The starting design was an antibody Fv whose heavy-chain loops, with some help from the light chain, sat against a patch of helix and loops on a fungal GAF domain-containing protein. Every structure and binding effect described here came from computation rather than experiment.

Target: MYKSLESSPLSKVNWAGFYVVDPKDSSQLILGPFHGQVACQIIKIGKGVCGTAASSRETQLVKDVEKFPGHIACDGDTKSEIVVPIVDKSSGKVFGVIDIDCQELEGFDEEDQKYLEILAEKLIKYCKW

Starting design: VH: QVQLVQSGAEVKKPGESLKISCKGSGYDFTLRQVGWVRQKPGKGLEWVGIIISHIGWTRYSPSFQGLVTFSADKSSSTAYLQWSSLQASDTAIYYCARRGPGLGIFDYAVWGQGTTVTVSS VL: QSVLTQPPSASGTPGQRVTISCSGGSSNIGSNDVNWYQQLPATAPKLLIYNDDERPSGVSDRFSGSKSGTSASLAISGLQSVDEADYFCAAEDDSLLILLFGGGTKLTVL

A model of the two together, with the target as the first chain:
Amino acid sequence: MYKSLESSPLSKVNWAGFYVVDPKDSSQLILGPFHGQVACQIIKIGKGVCGTAASSRETQLVKDVEKFPGHIACDGDTKSEIVVPIVDKSSGKVFGVIDIDCQELEGFDEEDQKYLEILAEKLIKYCKW
Amino acid sequence: QVQLVQSGAEVKKPGESLKISCKGSGYDFTLRQVGWVRQKPGKGLEWVGIIISHIGWTRYSPSFQGLVTFSADKSSSTAYLQWSSLQASDTAIYYCARRGPGLGIFDYAVWGQGTTVTVSS
Amino acid sequence: QSVLTQPPSASGTPGQRVTISCSGGSSNIGSNDVNWYQQLPATAPKLLIYNDDERPSGVSDRFSGSKSGTSASLAISGLQSVDEADYFCAAEDDSLLILLFGGGTKLTVL
Repeated sequence: MYKSLESSPLSKVNWAGFYVVDPKDSSQLILGPFHGQVACQIIKIGKGVCGTAASSRETQLVKDVEKFPGHIACDGDTKSEIVVPIVDKSSGKVFGVIDIDCQELEGFDEEDQKYLEILAEKLIKYCKW
Repeated sequence: QVQLVQSGAEVKKPGESLKISCKGSGYDFTLRQVGWVRQKPGKGLEWVGIIISHIGWTRYSPSFQGLVTFSADKSSSTAYLQWSSLQASDTAIYYCARRGPGLGIFDYAVWGQGTTVTVSS
Repeated sequence: QSVLTQPPSASGTPGQRVTISCSGGSSNIGSNDVNWYQQLPATAPKLLIYNDDERPSGVSDRFSGSKSGTSASLAISGLQSVDEADYFCAAEDDSLLILLFGGGTKLTVL
């Protein structure tokens, strides 16, 4: 843990935030709270890393965005990305995604995935959707 | 490349129980999502349902609700389809399937070879 | 039970273009992407088209998909005898996580 933080690509994280399912159009994600540069406002479910996380209901741990088919380059400096879907276990419904971008290849690992998946579970349990 | 290998053909009588398996294998593969599809002799494809084991969620087609049960063993990358009491109308081929890499949950790019279940007196 | 309607059969001669239709409703095809599956005799289905018109790696560009409103189409150009198979459309229904299949179309190559 300290090794990940101290030598961590977190110093090269260039974007972190949420996309949420549009309450007016369930086929798309809309930009939620974020930190970083201006990003894509709308992402079609099934498209790009965020859209694929939503449509597959699986975390997209992307070590190199240039190798991800259909990657949407909202920020040209991004080289790696992790996107975790926020899924209600009782209904199977996707409410949104957690999205974090890094300016270096392989910026995230399976431990990051595990922690962020726990966060997604807590967001479902403790936040109003 | 991911493969799904299903258990062998079964010949059963009405009223008997049955559990068939679908084992996933492949480099760095963990079987997390498995759909089940039925095909009666000479008929089309019918979606039975899906198990999403990493979120602990199952969905059955309304036509199969209460008739079958899905389960999975994460340590062996094996999913199961189970009947408590078979009927002659359950005679069919049963496929397991899952999404392909980078695709949505219902974009079944990977299929098992099918398990033939014959239920007759 | 299927709520997606396909013609039960279609035919063509080698070299021709054949189109297979799939009709649904606003809660499935009208709101969700359509997939197509090919099933050769005595084999498991194979994903042919996803997201309405995209082909997986290894699928010939002779196969194309399209959608308009609540109807979808699979087109096969340059028809070959190896295309003789059953073809199924599929779409999610919005009401729940339910996948619907069409009844299937048996394609005969004359």

Numbering runs sequentially along each chain and follows no antibody scheme. Heavy-chain Gln33, His54, Arg99 and Ile105 gathered around the target's Ser55 to Glu58, where a helix runs into a loop. Heavy-chain Trp57 and light-chain Leu97 lay against a second target loop, Ser90 to Gly92, and light-chain Glu54 paired with target Lys47.

## Mutant 1

Owing to heavy-chain Q33S, I55F, R99H and L103T, the complex was predicted to weaken greatly relative to the starting design, the first incumbent. Gln33 had hydrogen-bonded to the backbone of target Ser56, and Arg99 had formed a salt bridge with target Glu58, while Ile55 and Leu103 only grazed the surface. The mutant could not be placed reliably. Losing the polar contacts was a plausible cause, but four simultaneous replacements left the blame unassigned.

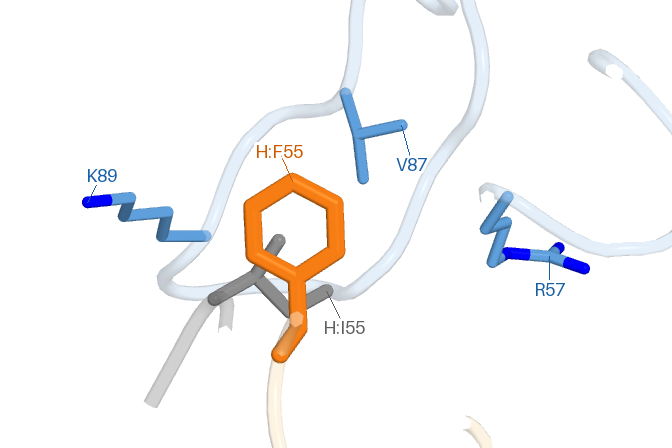
Heavy-chain I55F, with the old side chain in gray, the new one in orange, and target Arg57, Val87 and Lys89 in blue. Each close-up shows one of several predicted models, with close polar atoms joined by dashes; the text goes by what most predictions agree on, which may be fewer bonds.

## Mutant 2

The heavy-chain R99K mutant was expected to bind far less avidly than the incumbent. In CDR-H3, Arg99 had rested against target Ser56 while pairing with Glu58, and lysine gave no dependable binding mode. Since the charge was conserved, the site probably relied on arginine's reach or its flat guanidinium group, which can both pack and donate several hydrogen bonds.

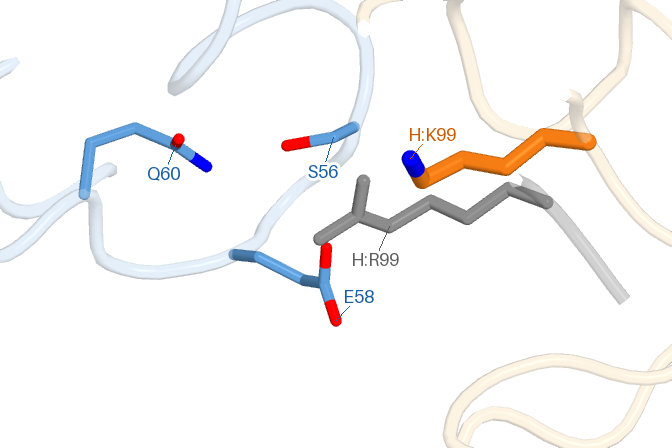
Heavy-chain R99K beside target Ser56, Glu58 and Gln60.

## Mutant 3

Introducing Q33N into the heavy chain lowered the predicted affinity. This CDR-H1 glutamine had reached the backbone of target Ser56 and leaned on Glu58. Asparagine keeps the amide but is one methylene shorter, so it may have fallen short in this arrangement, although the mutant's placement was too uncertain to tell.

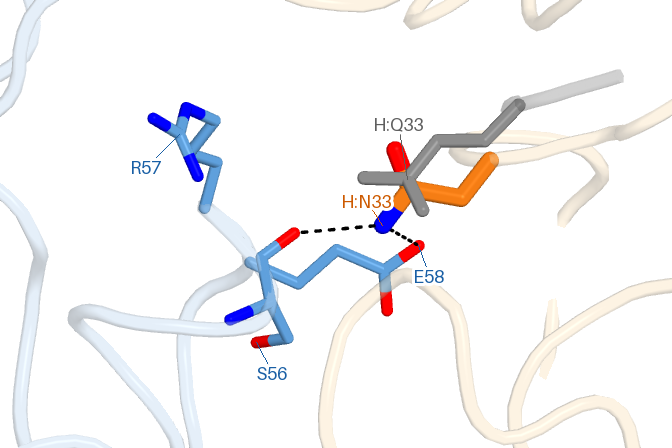
Heavy-chain Q33N with target Ser56, Arg57 and Glu58.

## Mutant 4

With heavy-chain I55F alone, the modelled complex weakened sharply. Ile55 in CDR-H2 had only brushed target Val87 and Lys89, yet phenylalanine left the Fv without a convincing fit. There may have been no room for a ring, but such faint original contacts did not explain the size of the loss.

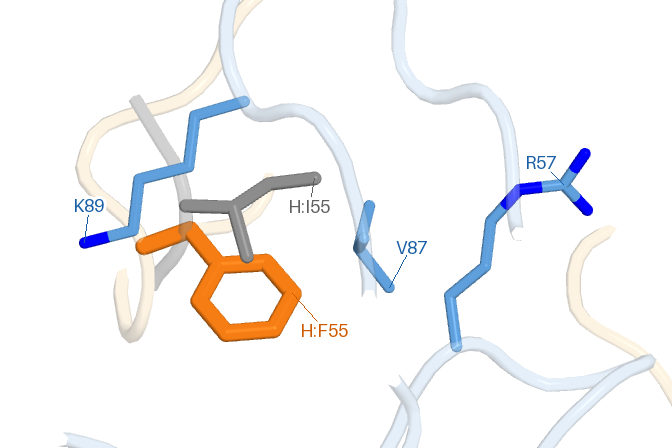
Heavy-chain I55F near target Arg57, Val87 and Lys89.

## Mutant 5

The heavy-chain Q33S mutant was predicted to bind much less tightly than the incumbent. No trustworthy structure emerged. Serine is shorter than asparagine and lacks an amide, so it was presumably even less able to bond to target Ser56 while covering Glu58.

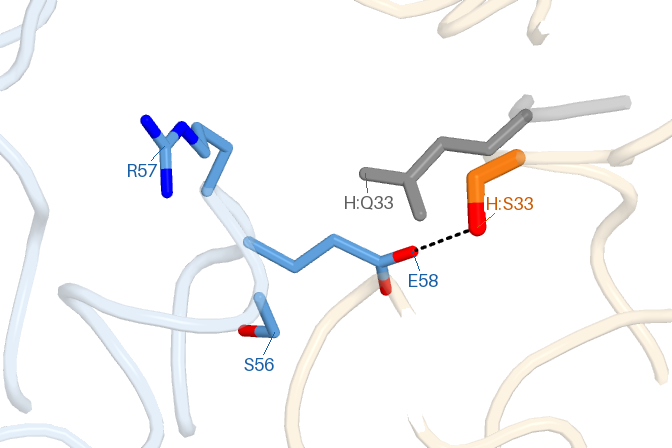
Heavy-chain Q33S alongside target Ser56, Arg57 and Glu58.

## Mutant 6

Introducing heavy-chain L31F and W57Y with light-chain E54Y raised the computed affinity, making this the new incumbent. Heavy-chain Trp57 had hydrogen-bonded to the backbone of target Ser90. Tyrosine bonded to that of Ser91 instead and lay along Ser90, Ser91 and Gly92, small residues that let a ring approach the main chain. Light-chain Tyr54 traded the salt bridge with target Lys47 for packing, while heavy-chain position 31 made no lasting contact before or after.

Nearby, target Glu58 gained packing from heavy-chain Arg32 and a hydrogen bond from Gln33, and light-chain Leu96 met target Lys93. No single replacement could be given the credit.

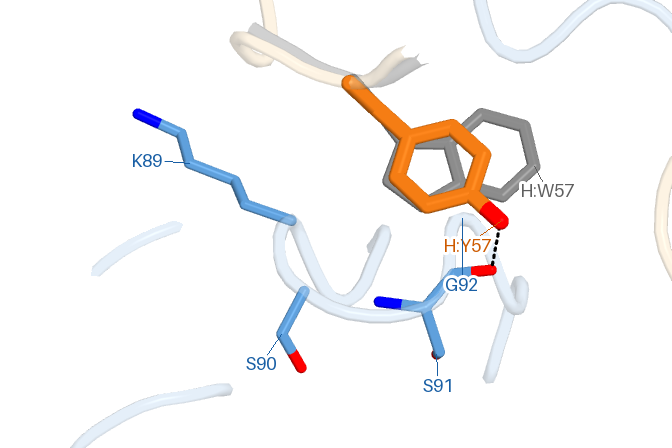
Heavy-chain W57Y with target Lys89, Ser90, Ser91 and Gly92.

## Mutant 7

Owing to heavy-chain I105P, the predicted complex became far weaker. Ile105 had packed against target Ser56 and shared a main-chain hydrogen bond with target Ser55. Proline has no backbone NH and restricts loop geometry, which likely conflicted with an arrangement that used that bond. The mutant itself had no well-defined position on the target.

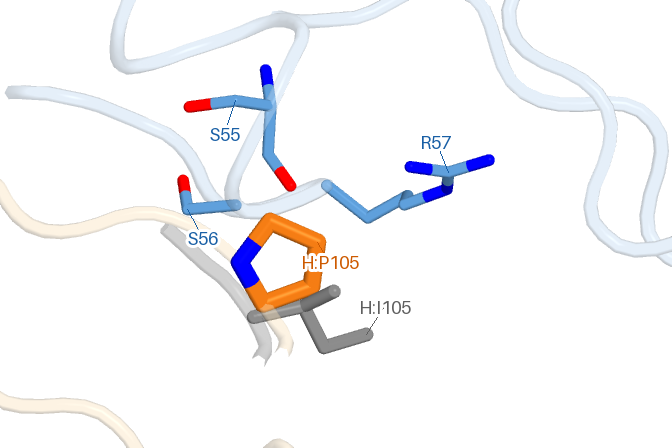
Heavy-chain I105P laid onto the earlier design's pose, with target Ser55, Ser56 and Arg57.

## Mutant 8

The mutant combining heavy-chain Q33N, H54R and G104R with light-chain L96D was expected to bind more avidly than the incumbent, and all four replacements were carried forward. The Fv shifted on the target. Heavy-chain Asn33 kept the bond to target Ser56 and engaged Glu58 through both backbone and side chain. Heavy-chain Arg54 gave up histidine's bond to the backbone of target Arg57, reaching that of Pro85 and packing against Glu117, while heavy-chain Arg104 only skimmed target Ser55. Light-chain position 96 exchanged packing at target Ser91 and Lys93 for a salt bridge with Arg57.

In addition, heavy-chain Arg32 formed a salt bridge with target Glu58, and heavy-chain Ile52 and Ile55 settled against target Arg57 and Val87, respectively. Heavy-chain Ile105 lost its main-chain bond to target Ser55. Q33N had been unfavorable alone, so either the new setting suited it or its companions outweighed its cost.

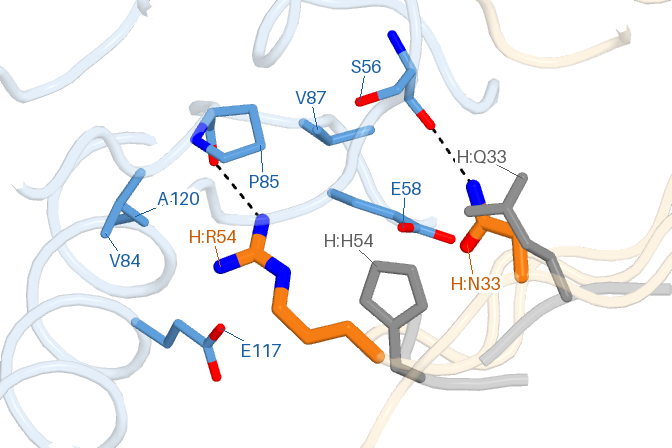
Heavy-chain Q33N and H54R among target residues including Ser56, Glu58, Pro85 and Glu117.

## Mutant 9

Introducing heavy-chain N33D, P101G and L103E with light-chain L97I cut the predicted affinity severely. Heavy-chain Asn33 had bonded to target Ser56 and Glu58, and light-chain Leu97 had rested on target Arg57, whereas the two CDR-H3 residues made only glancing contact. Aspartate would remove a hydrogen-bond donor and put negative charge beside target Glu58, and glycine might loosen CDR-H3. Without a reliable structure or separate mutants, both explanations remained conjecture.

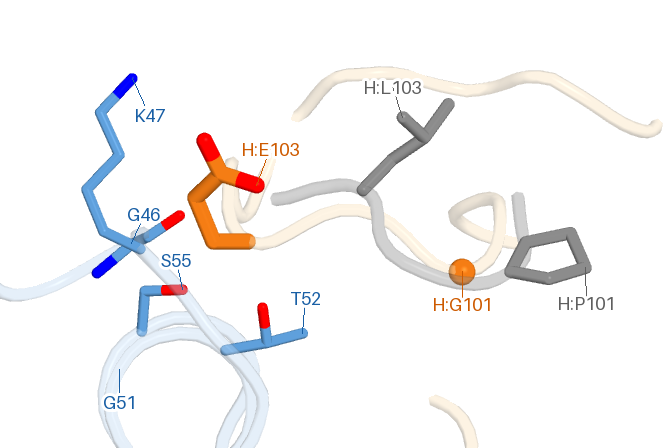
Heavy-chain L103E and P101G laid onto the earlier design's pose, near target Gly46, Lys47, Gly51, Thr52 and Ser55.

## Mutant 10

With heavy-chain N33L, G102L and I105V plus light-chain L97V, the complex was computed to weaken drastically. Its geometry was unresolved, but leucine could not have reproduced the side-chain hydrogen bonding of heavy-chain Asn33. G102L added bulk near target Thr52 and Phe68, and the valines shortened side chains that had covered target Ser55, Ser56 and Arg57. Any of these could have contributed.

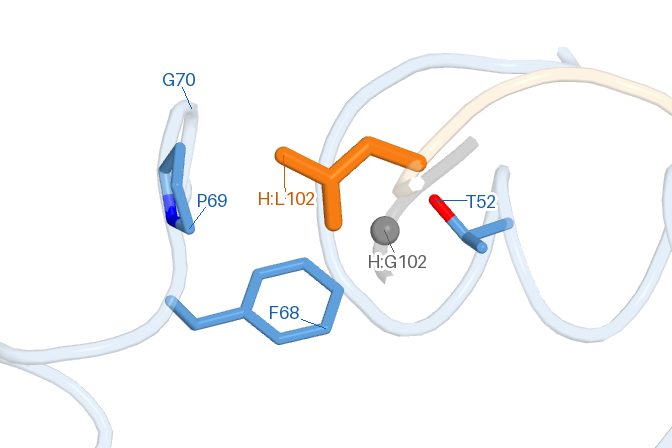
Heavy-chain G102L with target Thr52, Phe68, Pro69 and Gly70.

## Mutant 11

The heavy-chain D28W mutant was predicted to bind far less avidly than the incumbent. Asp28 had no consistent target partner, and the tryptophan version could not be positioned with confidence, so the contacts offered no explanation.

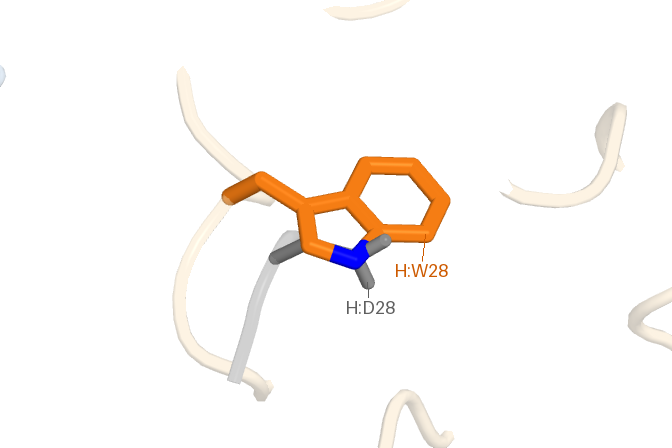
Heavy-chain D28W, with no target residue close enough to be drawn.

## Mutant 12

Introducing heavy-chain I105P into the current incumbent greatly raised its predicted affinity, and the replacement was kept. Where isoleucine had touched target Ser55 and Ser56, proline nestled against Thr52, Ser56, Glu58 and Gln60. The Fv shifted again, bringing CDR-H1 onto a target helix: heavy-chain Asp28 paired with target Lys114, and heavy-chain Phe31 packed against target Glu110 and Gln113. In exchange, heavy-chain Arg54 lost its bond to target Pro85, and heavy-chain Arg32 and Tyr57 lost some packing.

The same replacement had been very costly in Mutant 7. The likely difference was that the main-chain bond to target Ser55 had since disappeared, so proline could offer its compact, rigid ring without sacrificing that interaction.

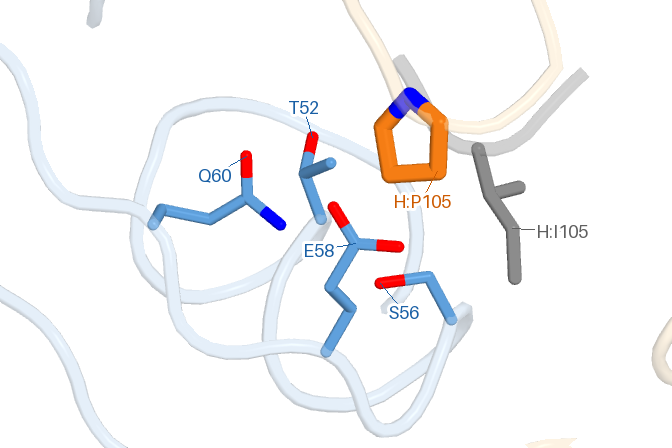
Heavy-chain I105P, with the old binder laid onto the new pose, beside target Thr52, Ser56, Glu58 and Gln60.

## Mutant 13

Owing to light-chain D96V, the modelled complex weakened greatly. The salt bridge with target Arg57 vanished, and valine found no stable partner. Target Arg57 now lay close to heavy-chain Arg59, suggesting that the aspartate had also offset positive charge there. Light-chain Leu97 came away from target Ser56 and Arg57, as did heavy-chain Pro105 from target Glu58.

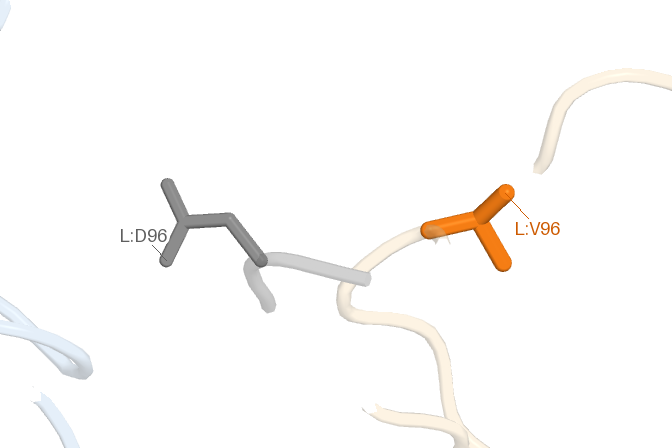
Light-chain D96V, with the old binder laid onto the new pose and no target residue near enough to be drawn.

## Mutant 14

The heavy-chain I55D, Y57N and G102N mutant was expected to bind much more weakly than the incumbent. Asp55 still touched target Lys89 but lost Val87. Asn57 replaced the ring's packing along target Ser91 and Gly92 with a hydrogen bond to the Lys89 backbone, and Asn102, like glycine, made only marginal contact. Farther away, the salt bridges of heavy-chain Asp28 and Arg32 broke, and heavy-chain Pro105 left target Glu58. Stripping nonpolar surface from CDR-H2 may have unseated the Fv, though G102N could have shared the blame.

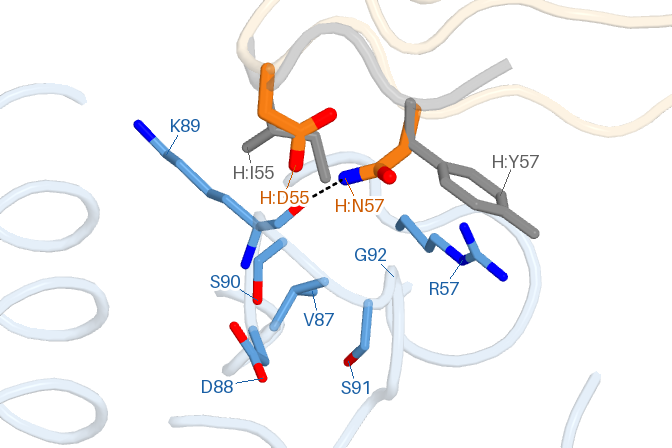
Heavy-chain Y57N and I55D with target Arg57 and the stretch from Val87 to Gly92.

## The best design and what the predictions favored

Mutant 12 was the best overall, with far stronger predicted binding than the start and a confidently modelled interface. It carried heavy-chain L31F, Q33N, H54R, W57Y, G104R and I105P, plus light-chain E54Y and L96D.

Final design: VH: QVQLVQSGAEVKKPGESLKISCKGSGYDFTFRNVGWVRQKPGKGLEWVGIIISRIGYTRYSPSFQGLVTFSADKSSSTAYLQWSSLQASDTAIYYCARRGPGLRPFDYAVWGQGTTVTVSS VL: QSVLTQPPSASGTPGQRVTISCSGGSSNIGSNDVNWYQQLPATAPKLLIYNDDYRPSGVSDRFSGSKSGTSASLAISGLQSVDEADYFCAAEDDSDLILLFGGGTKLTVL

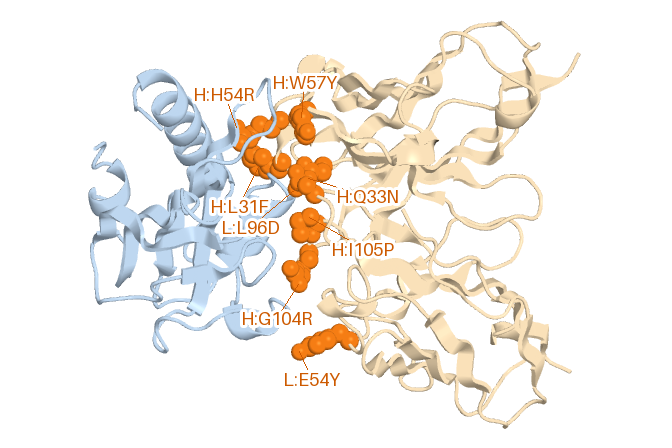
The whole final complex, with the target pale blue, the binder pale orange and side chains that differ from the start as orange spheres.

The predictions favored a binder built around the target's Ser56, Arg57 and Glu58. Target Glu58 was met by arginines at heavy-chain 32 and 99, with an amide residue at heavy-chain 33 also bonding to the Ser56 backbone. Target Arg57 called for a carboxylate at light-chain 96, flanked by light-chain Leu97 and heavy-chain Ile52. Proline suited heavy-chain 105, but only in the background that had already lost the main-chain bond there.

Around that core, the models favored an aliphatic residue at heavy-chain 55 against target Val87 and an aromatic ring at heavy-chain 57 over target Ser91 and Gly92. Along the target helix, heavy-chain Phe31 supplied packing, Asp28 paired with target Lys114, and Arg54 paired with target Glu117 and Glu121. Heavy-chain Arg104 bonded to target Gly46 and Thr52, although its contribution, like those of Phe31 and Arg54, was never isolated.

The predictions argued against lysine at heavy-chain 99, serine at heavy-chain 33, bulky rings at heavy-chain 28 or 55, and valine in place of the charge at light-chain 96. On weaker evidence from combined replacements, they also disfavored acidic or nonpolar side chains at heavy-chain 33 and small polar ones at heavy-chain 55 and 57.